# Residue replacements in a nanobody designed against a Stentor coeruleus HMG box protein

The binder covered a mostly helical surface of the HMG box domain-containing protein from Stentor coeruleus, where aliphatic side chains lay between two glutamates. It was a nanobody (VHH), and it reached this surface through its first and third complementarity-determining loops, CDR1 and CDR3.

Target sequence: MKAPKKPLSAFMIFSIEKRQDVAQEHPEFRANDILKTIALMWKNMSDDEKHVYNQLQKEGRQAYEQEIAVYNQKNMNANIRATNNQRGNDDDSDDYDAC

Starting design: EVQLVESGGGLVQAGDSLRLSCTASGRTALIAAMAWFRQAPGKEREFVSVISWSDGSTDYADSVRGRFSISADSAKNTVYLQMNSLKPEDTAVYYCAVLLVVSPSRTINPESYSHWGQGTQVTVSS

Residues are numbered sequentially along each chain, without an antibody numbering scheme. All structures and outcomes were predicted by computation, and none was checked by experiment.

In the starting CDR1, R27 formed a salt bridge with target E17, A29 rested on the same glutamate, and L30 lay against target I13, I16 and E17. In CDR3, V101 touched target L8 and I16, V102 touched target I13 and L56, and P104 sat on target A63 and E67. Binder S105 made a backbone hydrogen bond to target E67.

Each trial modified the working design, meaning the best up to that point, and was compared with it. Replacements were carried forward only where stated.

## Trial 1

Two CDR3 replacements were made, V to I at position 102 and S to D at position 105. The valine had touched target I13 and L56, and the serine had hydrogen-bonded to target E67. The variant was superior by the score and became the working design.

I102 kept both hydrophobic partners, D105 formed a salt bridge with target K5, and binder R106 gained one with target E67. The new charge pairs and the larger aliphatic side chain may each have helped, but their effects were not separated.

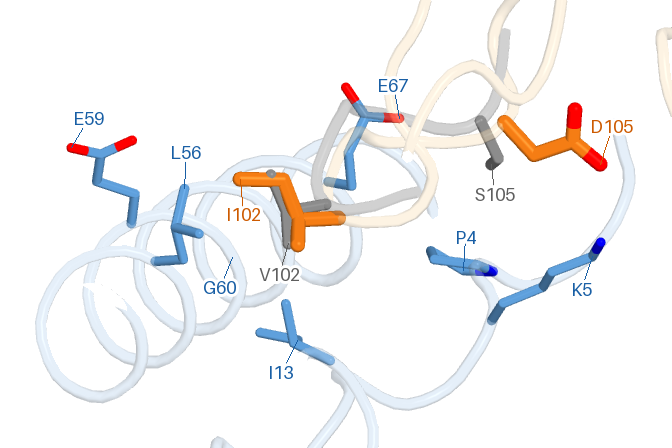
V to I at position 102 and S to D at position 105, with old side chains in gray, new ones in orange, and target residues including K5, I13, L56 and E67 in blue. Here and below, any dashes link polar atoms that lie close in one sampled model; the text counts only contacts that most of the models share.

## Trial 2

S to K at position 52, in CDR2, was combined with D to S at position 105. Binder S52 had no consistent target contact, whereas D105 had paired with target K5. By the score, the result was far inferior, and no reliable binding pose was predicted. Removing the salt bridge or introducing a long, charged side chain in CDR2 could have contributed.

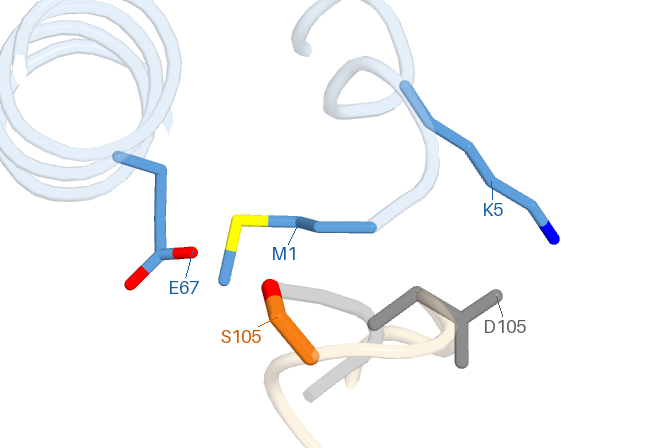
D to S at position 105, with target M1, K5 and E67.

## Trial 3

This trial changed R to Y at position 27 and R to K at position 106. The arginines had formed salt bridges with target E17 and E67, respectively. The variant proved far inferior by the score and could not be placed on the target with confidence. Tyrosine lacks a positive charge and lysine lacks arginine's broad hydrogen-bonding group, so either glutamate pairing may have suffered.

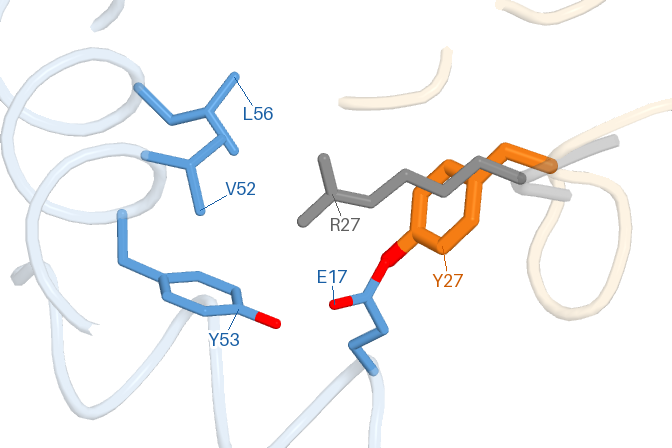
R to Y at position 27, with target E17, V52, Y53 and L56.

## Trial 4

The single replacement was A to L at position 29, where the CDR1 alanine had rested on target E17. Leucine was inferior by the score. It touched the same glutamate and found no further partner, which suggested that extra hydrophobic bulk offered little beside this charged residue.

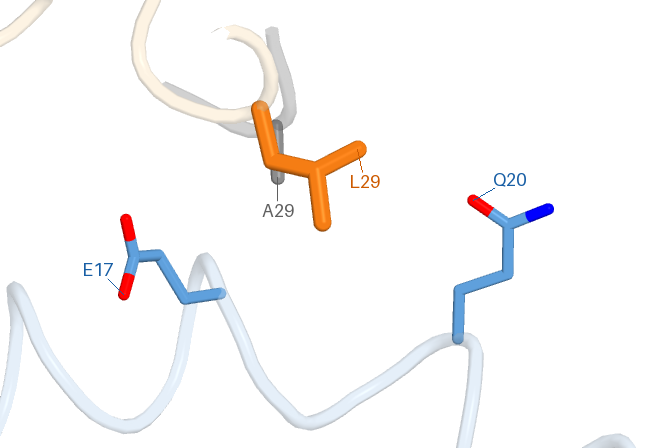
A to L at position 29, with target E17 and Q20.

## Trial 5

A to P at position 29 accompanied D to Y at position 105. The alanine had touched target E17, and the aspartate had paired with target K5. This combination was far inferior by the score and yielded no dependable pose. Proline may have constrained CDR1 unfavorably, and tyrosine could not supply the salt bridge, but neither effect was isolated.

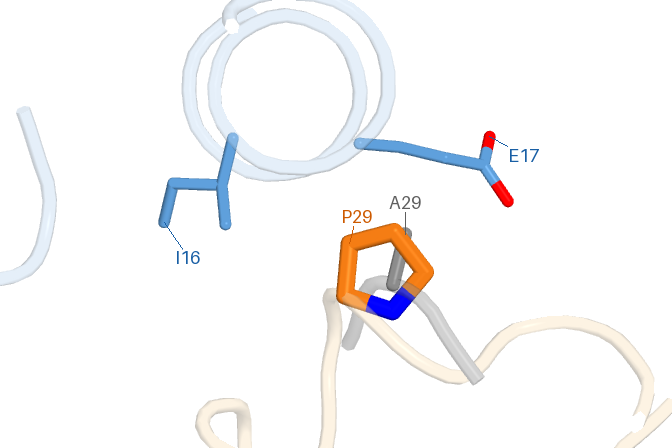
A to P at position 29, with target I16 and E17.

## Trial 6

R to G at position 106 removed a CDR3 side chain that had lain against target E67 and formed a salt bridge with it. That change alone left the design far inferior by the score, with its placement uncertain. The charge pair probably mattered in this particular design, although glycine may also have loosened the loop.

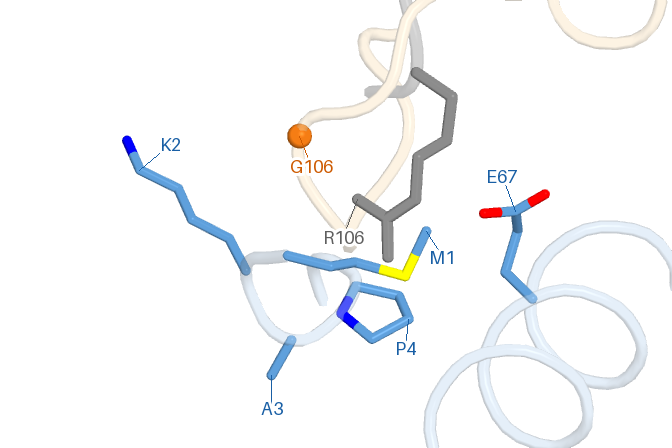
R to G at position 106, with target residues including K2, P4 and E67.

## Trial 7

The replacements were S to R at position 103 and D to S at position 105, both in CDR3. S103 had lacked a steady partner, while D105 had paired with target K5. The variant was superior by the score, and both changes were carried forward.

R103 only grazed target K5 and A63. S105 hydrogen-bonded to target E67, which binder R106 no longer contacted. Binder P104 gained packing against target P4 and Y64, along with a backbone-to-backbone hydrogen bond to target K5. Closer seating of the proline plausibly outweighed the lost salt bridges, though neither replacement could be credited alone.

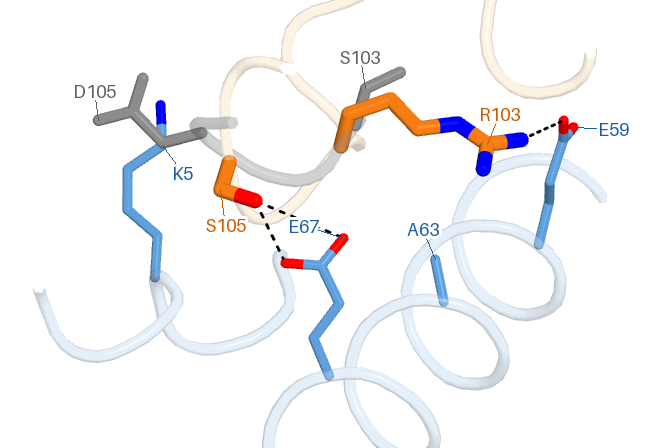
S to R at position 103 and D to S at position 105, with target K5, E59, A63 and E67.

## Trial 8

Two aromatic residues entered CDR3, through V to F at position 101 and R to Y at position 103. The valine had packed against target L8, and the arginine had lightly touched target K5 and A63. By the score, the pair was far inferior, and no convincing pose emerged. The rings may have crowded the interface, or the loss of positive charge may have mattered.

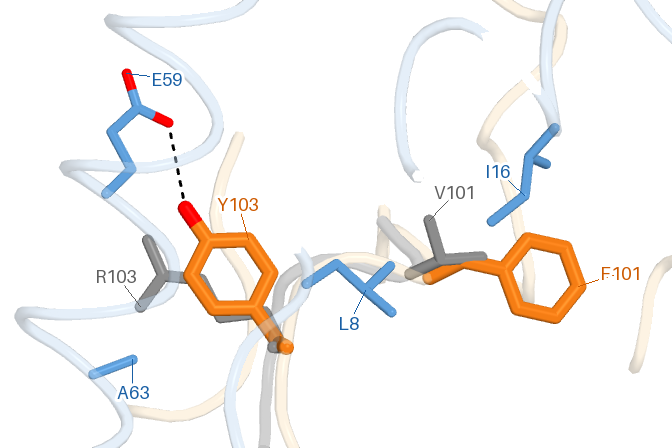
V to F at position 101 and R to Y at position 103, with target L8, I16, E59 and A63.

## Trial 9

R to K at position 27 was made together with V to G at position 101. The arginine had paired with target E17, and the valine had touched target L8. The outcome was far inferior by the score, with no reliable pose. Lysine preserved the charge but altered its geometry, while glycine removed a hydrophobic side chain. Either could have been responsible.

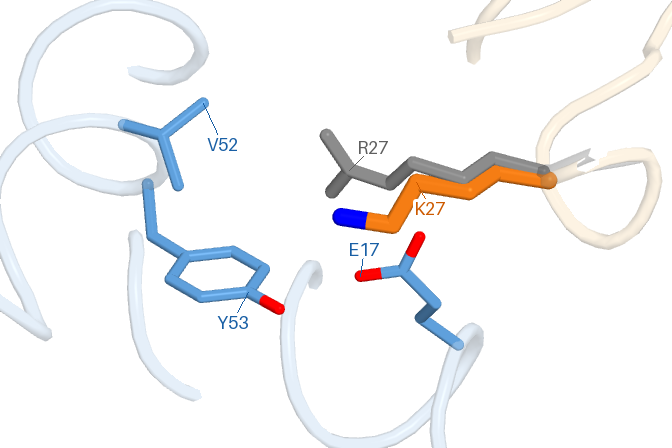
R to K at position 27, with target E17, V52 and Y53.

## Trial 10

R to P at position 103 replaced a residue that had only brushed target K5 and A63. Proline was far inferior by the score, and the complex could not be modelled confidently. Because the old contacts were so slight, the cause may have been a restricted backbone next to binder P104, or the removal of positive charge near an acidic part of the target.

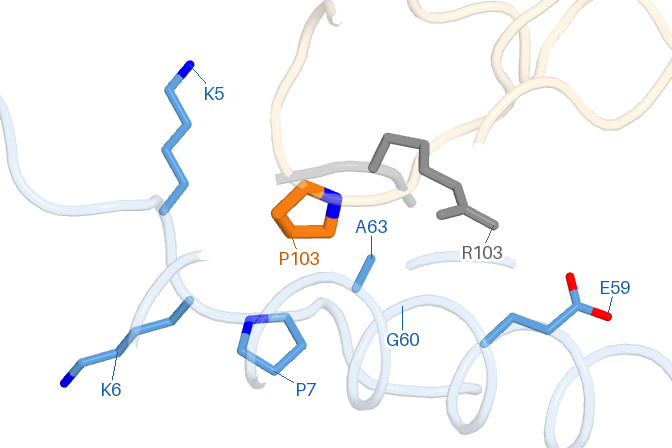
R to P at position 103, with target residues including K5, E59 and A63.

## Trial 11

The replacement was S to T at position 105, where serine had hydrogen-bonded to target E67. The variant was inferior by the score. Threonine retained a hydrogen bond to that glutamate and added contact with target P4, so the contacts did not explain the decline. Its branched side chain may have suited the loop less well.

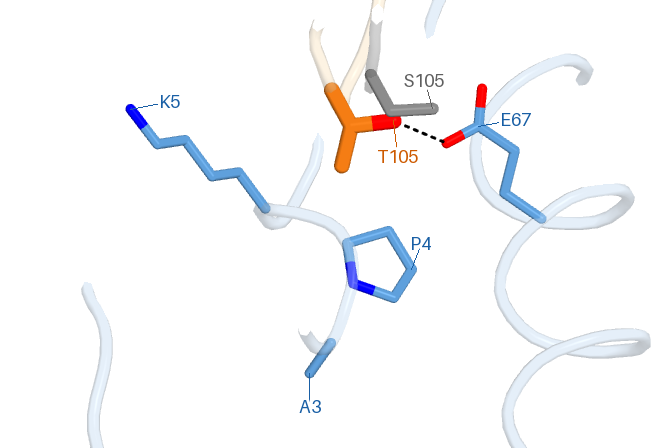
S to T at position 105, with target A3, P4, K5 and E67.

## Trial 12

This trial changed P to G at position 104. The proline had nestled against target P4, A63, Y64 and E67 and shared a backbone hydrogen bond with target K5. By the score, glycine was inferior.

G104 made no lasting target contact, the binder shifted, and binder S105 lost its hydrogen bond to target E67. The proline ring therefore appeared to provide both a packing surface and the stiffness that positioned its neighbor.

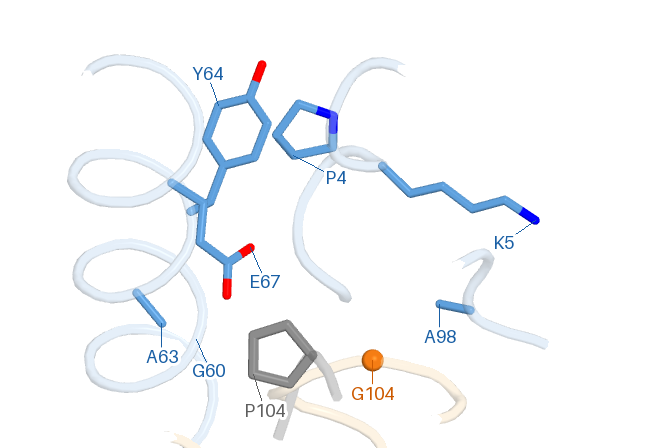
P to G at position 104, with target residues including P4, K5, A63, Y64 and E67.

## Trial 13

S to D at position 114 altered a residue late in CDR3 that had no regular contact with the target. Aspartate was superior by the score and was retained in the working design.

D114 lay near target E59, a like-charge arrangement that would ordinarily be unfavorable and did not explain the gain. Elsewhere, binder R27 acquired a hydrogen bond to target Y53, so the benefit may have come indirectly from a small adjustment of the loops.

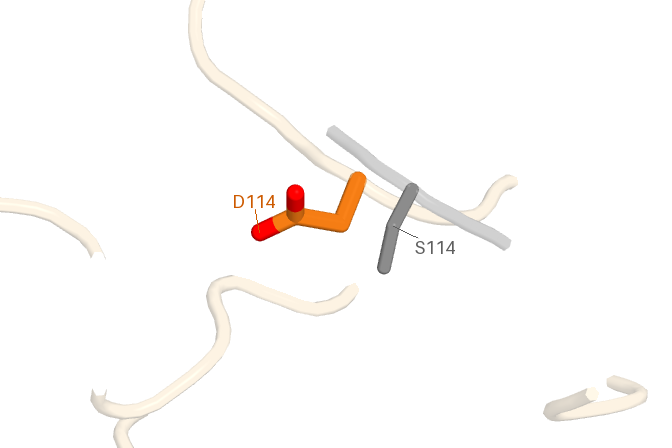
S to D at position 114, with no target residue near enough to be drawn.

## Trial 14

S to Y at position 105 put an aromatic ring where serine had hydrogen-bonded to target E67. The resulting design was inferior by the score.

Y105 also hydrogen-bonded to that glutamate and packed against it and target P4. Binder R27 gained contact with target V52, but binder P104 lost contact with target Y64. The larger side chain may have made its contacts at the expense of the proline's fit.

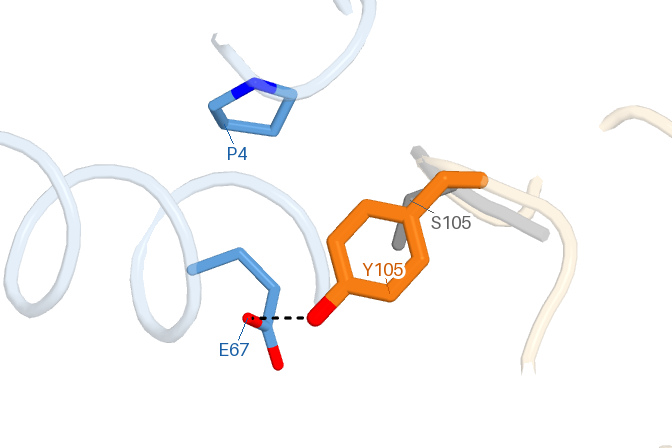
S to Y at position 105, with target P4 and E67.

## Trial 15

I to Q at position 102 was paired with P to V at position 104. The isoleucine had covered target I13, L56 and G60. The proline had touched target P4, A63, Y64 and E67 and bonded to the backbone of target K5. Together, the replacements were far inferior by the score.

Q102 kept target L56 and G60 and hydrogen-bonded to target E59, but lost target I13. V104 touched target K5, Y64 and E67 without the backbone bond, and binder V101 gained contact with target I16. The new interactions apparently did not compensate for a polar group on a hydrophobic patch, the loss of the proline, or both.

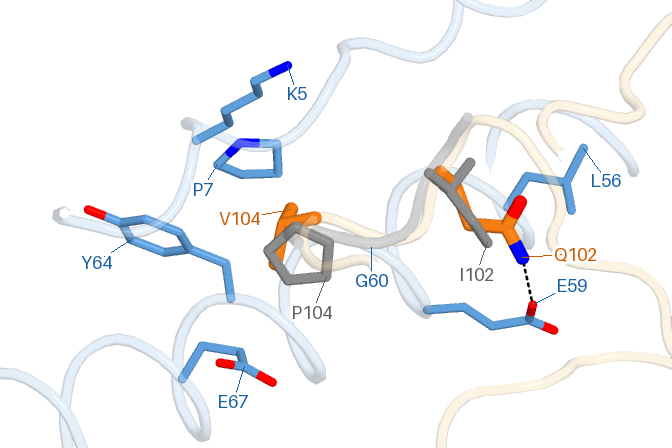
I to Q at position 102 and P to V at position 104, with target residues including K5, L56, E59 and Y64.

## Trial 16

The replacements were L to V at position 30 and I to F at position 102. The leucine had lain on target I13, I16 and E17, and the isoleucine on target I13, L56 and G60. The variant was far inferior by the score and had no trustworthy pose. Both positions remained hydrophobic, which pointed to shape: valine may have been too short, or phenylalanine too bulky.

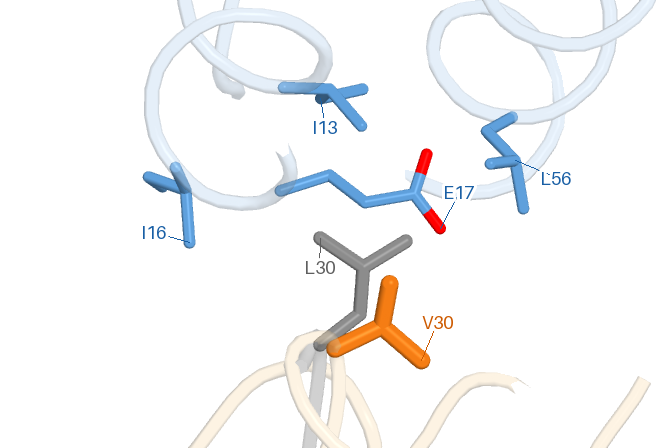
L to V at position 30, with target I13, I16, E17 and L56.

## Trial 17

R to H at position 27 was combined with R to Y at position 103. R27 had paired with target E17 and hydrogen-bonded to target Y53, while R103 by this stage formed a salt bridge with target E59. By the score, this design was far inferior, and its position on the target was unresolved. Neither new side chain is normally charged at neutral pH, so the loss of one or both salt bridges was a plausible cause.

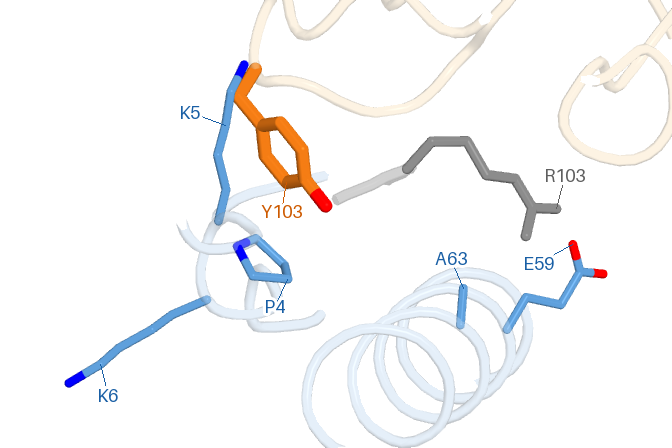
R to Y at position 103, with target residues including K5, E59 and A63.

## Trial 18

S to K at position 54 changed a CDR2 residue with no persistent target contact. Lysine proved far inferior by the score. It likewise found no steady partner, and binder I102 lost contact with target G60. This small difference did not readily explain so large a decline.

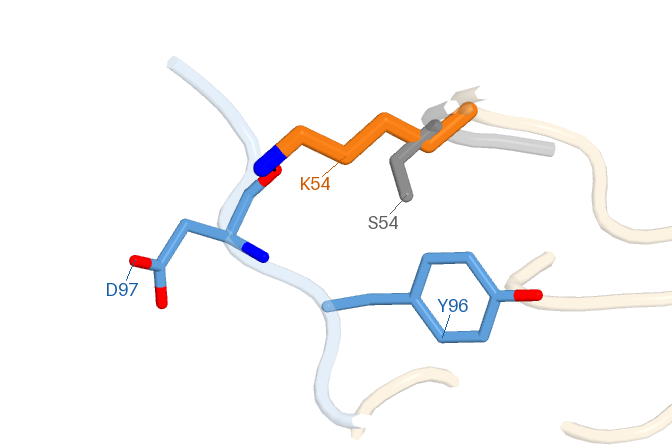
S to K at position 54, with target Y96 and D97.

## Trial 19

Two CDR3 side chains were trimmed, V to A at position 101 and S to A at position 105. The valine had touched target L8, and the serine had hydrogen-bonded to target E67. The double replacement was inferior by the score.

A101 scarcely reached target L8, and A105 had no stable contact. Binder R27 also lost its bond to target Y53, and binder I102 its contact with target G60. Shortening one or both side chains probably loosened the wider interface.

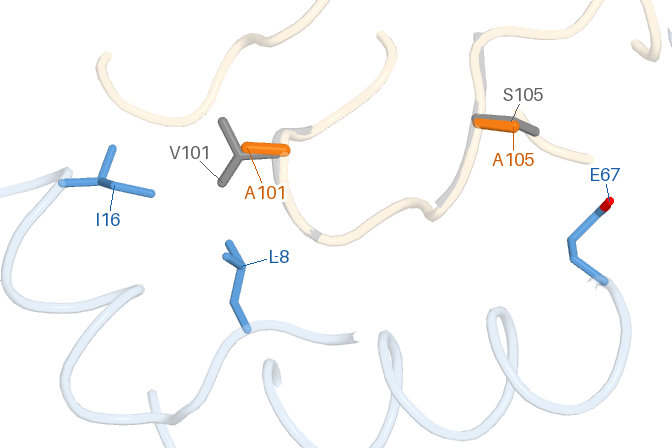
V to A at position 101 and S to A at position 105, with target L8, I16 and E67.

## The final design and the target's preferences

The best design overall came from trial 13. It was far superior to the starting design by the score, and its interface was predicted with confidence. It carried V to I at position 102, S to R at position 103 and S to D at position 114, with position 105 restored to serine.

Final design: EVQLVESGGGLVQAGDSLRLSCTASGRTALIAAMAWFRQAPGKEREFVSVISWSDGSTDYADSVRGRFSISADSAKNTVYLQMNSLKPEDTAVYYCAVLLVIRPSRTINPESYDHWGQGTQVTVSS

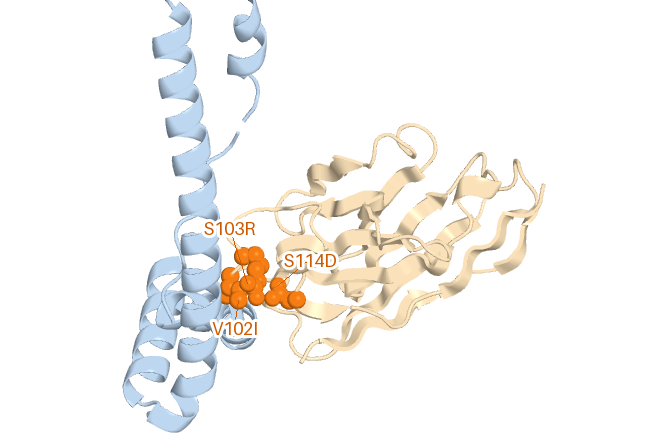
The final complex, with the target in pale blue, the binder in pale orange, and side chains that differ from the start as orange spheres.

The predictions favored an aliphatic center with charged and polar partners around it. At the center, binder L30, V101 and I102 covered target L8, I13, I16, L56 and G60. Around it, binder R27 paired with target E17 and bonded to target Y53, while binder R103 paired with target E59. Several of these positions were changed only in pairs, so their individual requirements remained tentative.

Single replacements gave clearer support for a small alanine at binder position 29, a rigid proline at 104 seated against target P4, A63 and Y64, and a small hydrogen-bonding serine at 105 beside target E67. Aspartate was favored at binder position 114, although its own contacts did not show why.

The predictions disfavored added bulk at binder positions 29 and 105, proline at 103, glycine at 104 or 106, and lysine at 54. They also disfavored combinations that replaced binder R27 or made the central aliphatic residues smaller, aromatic or polar.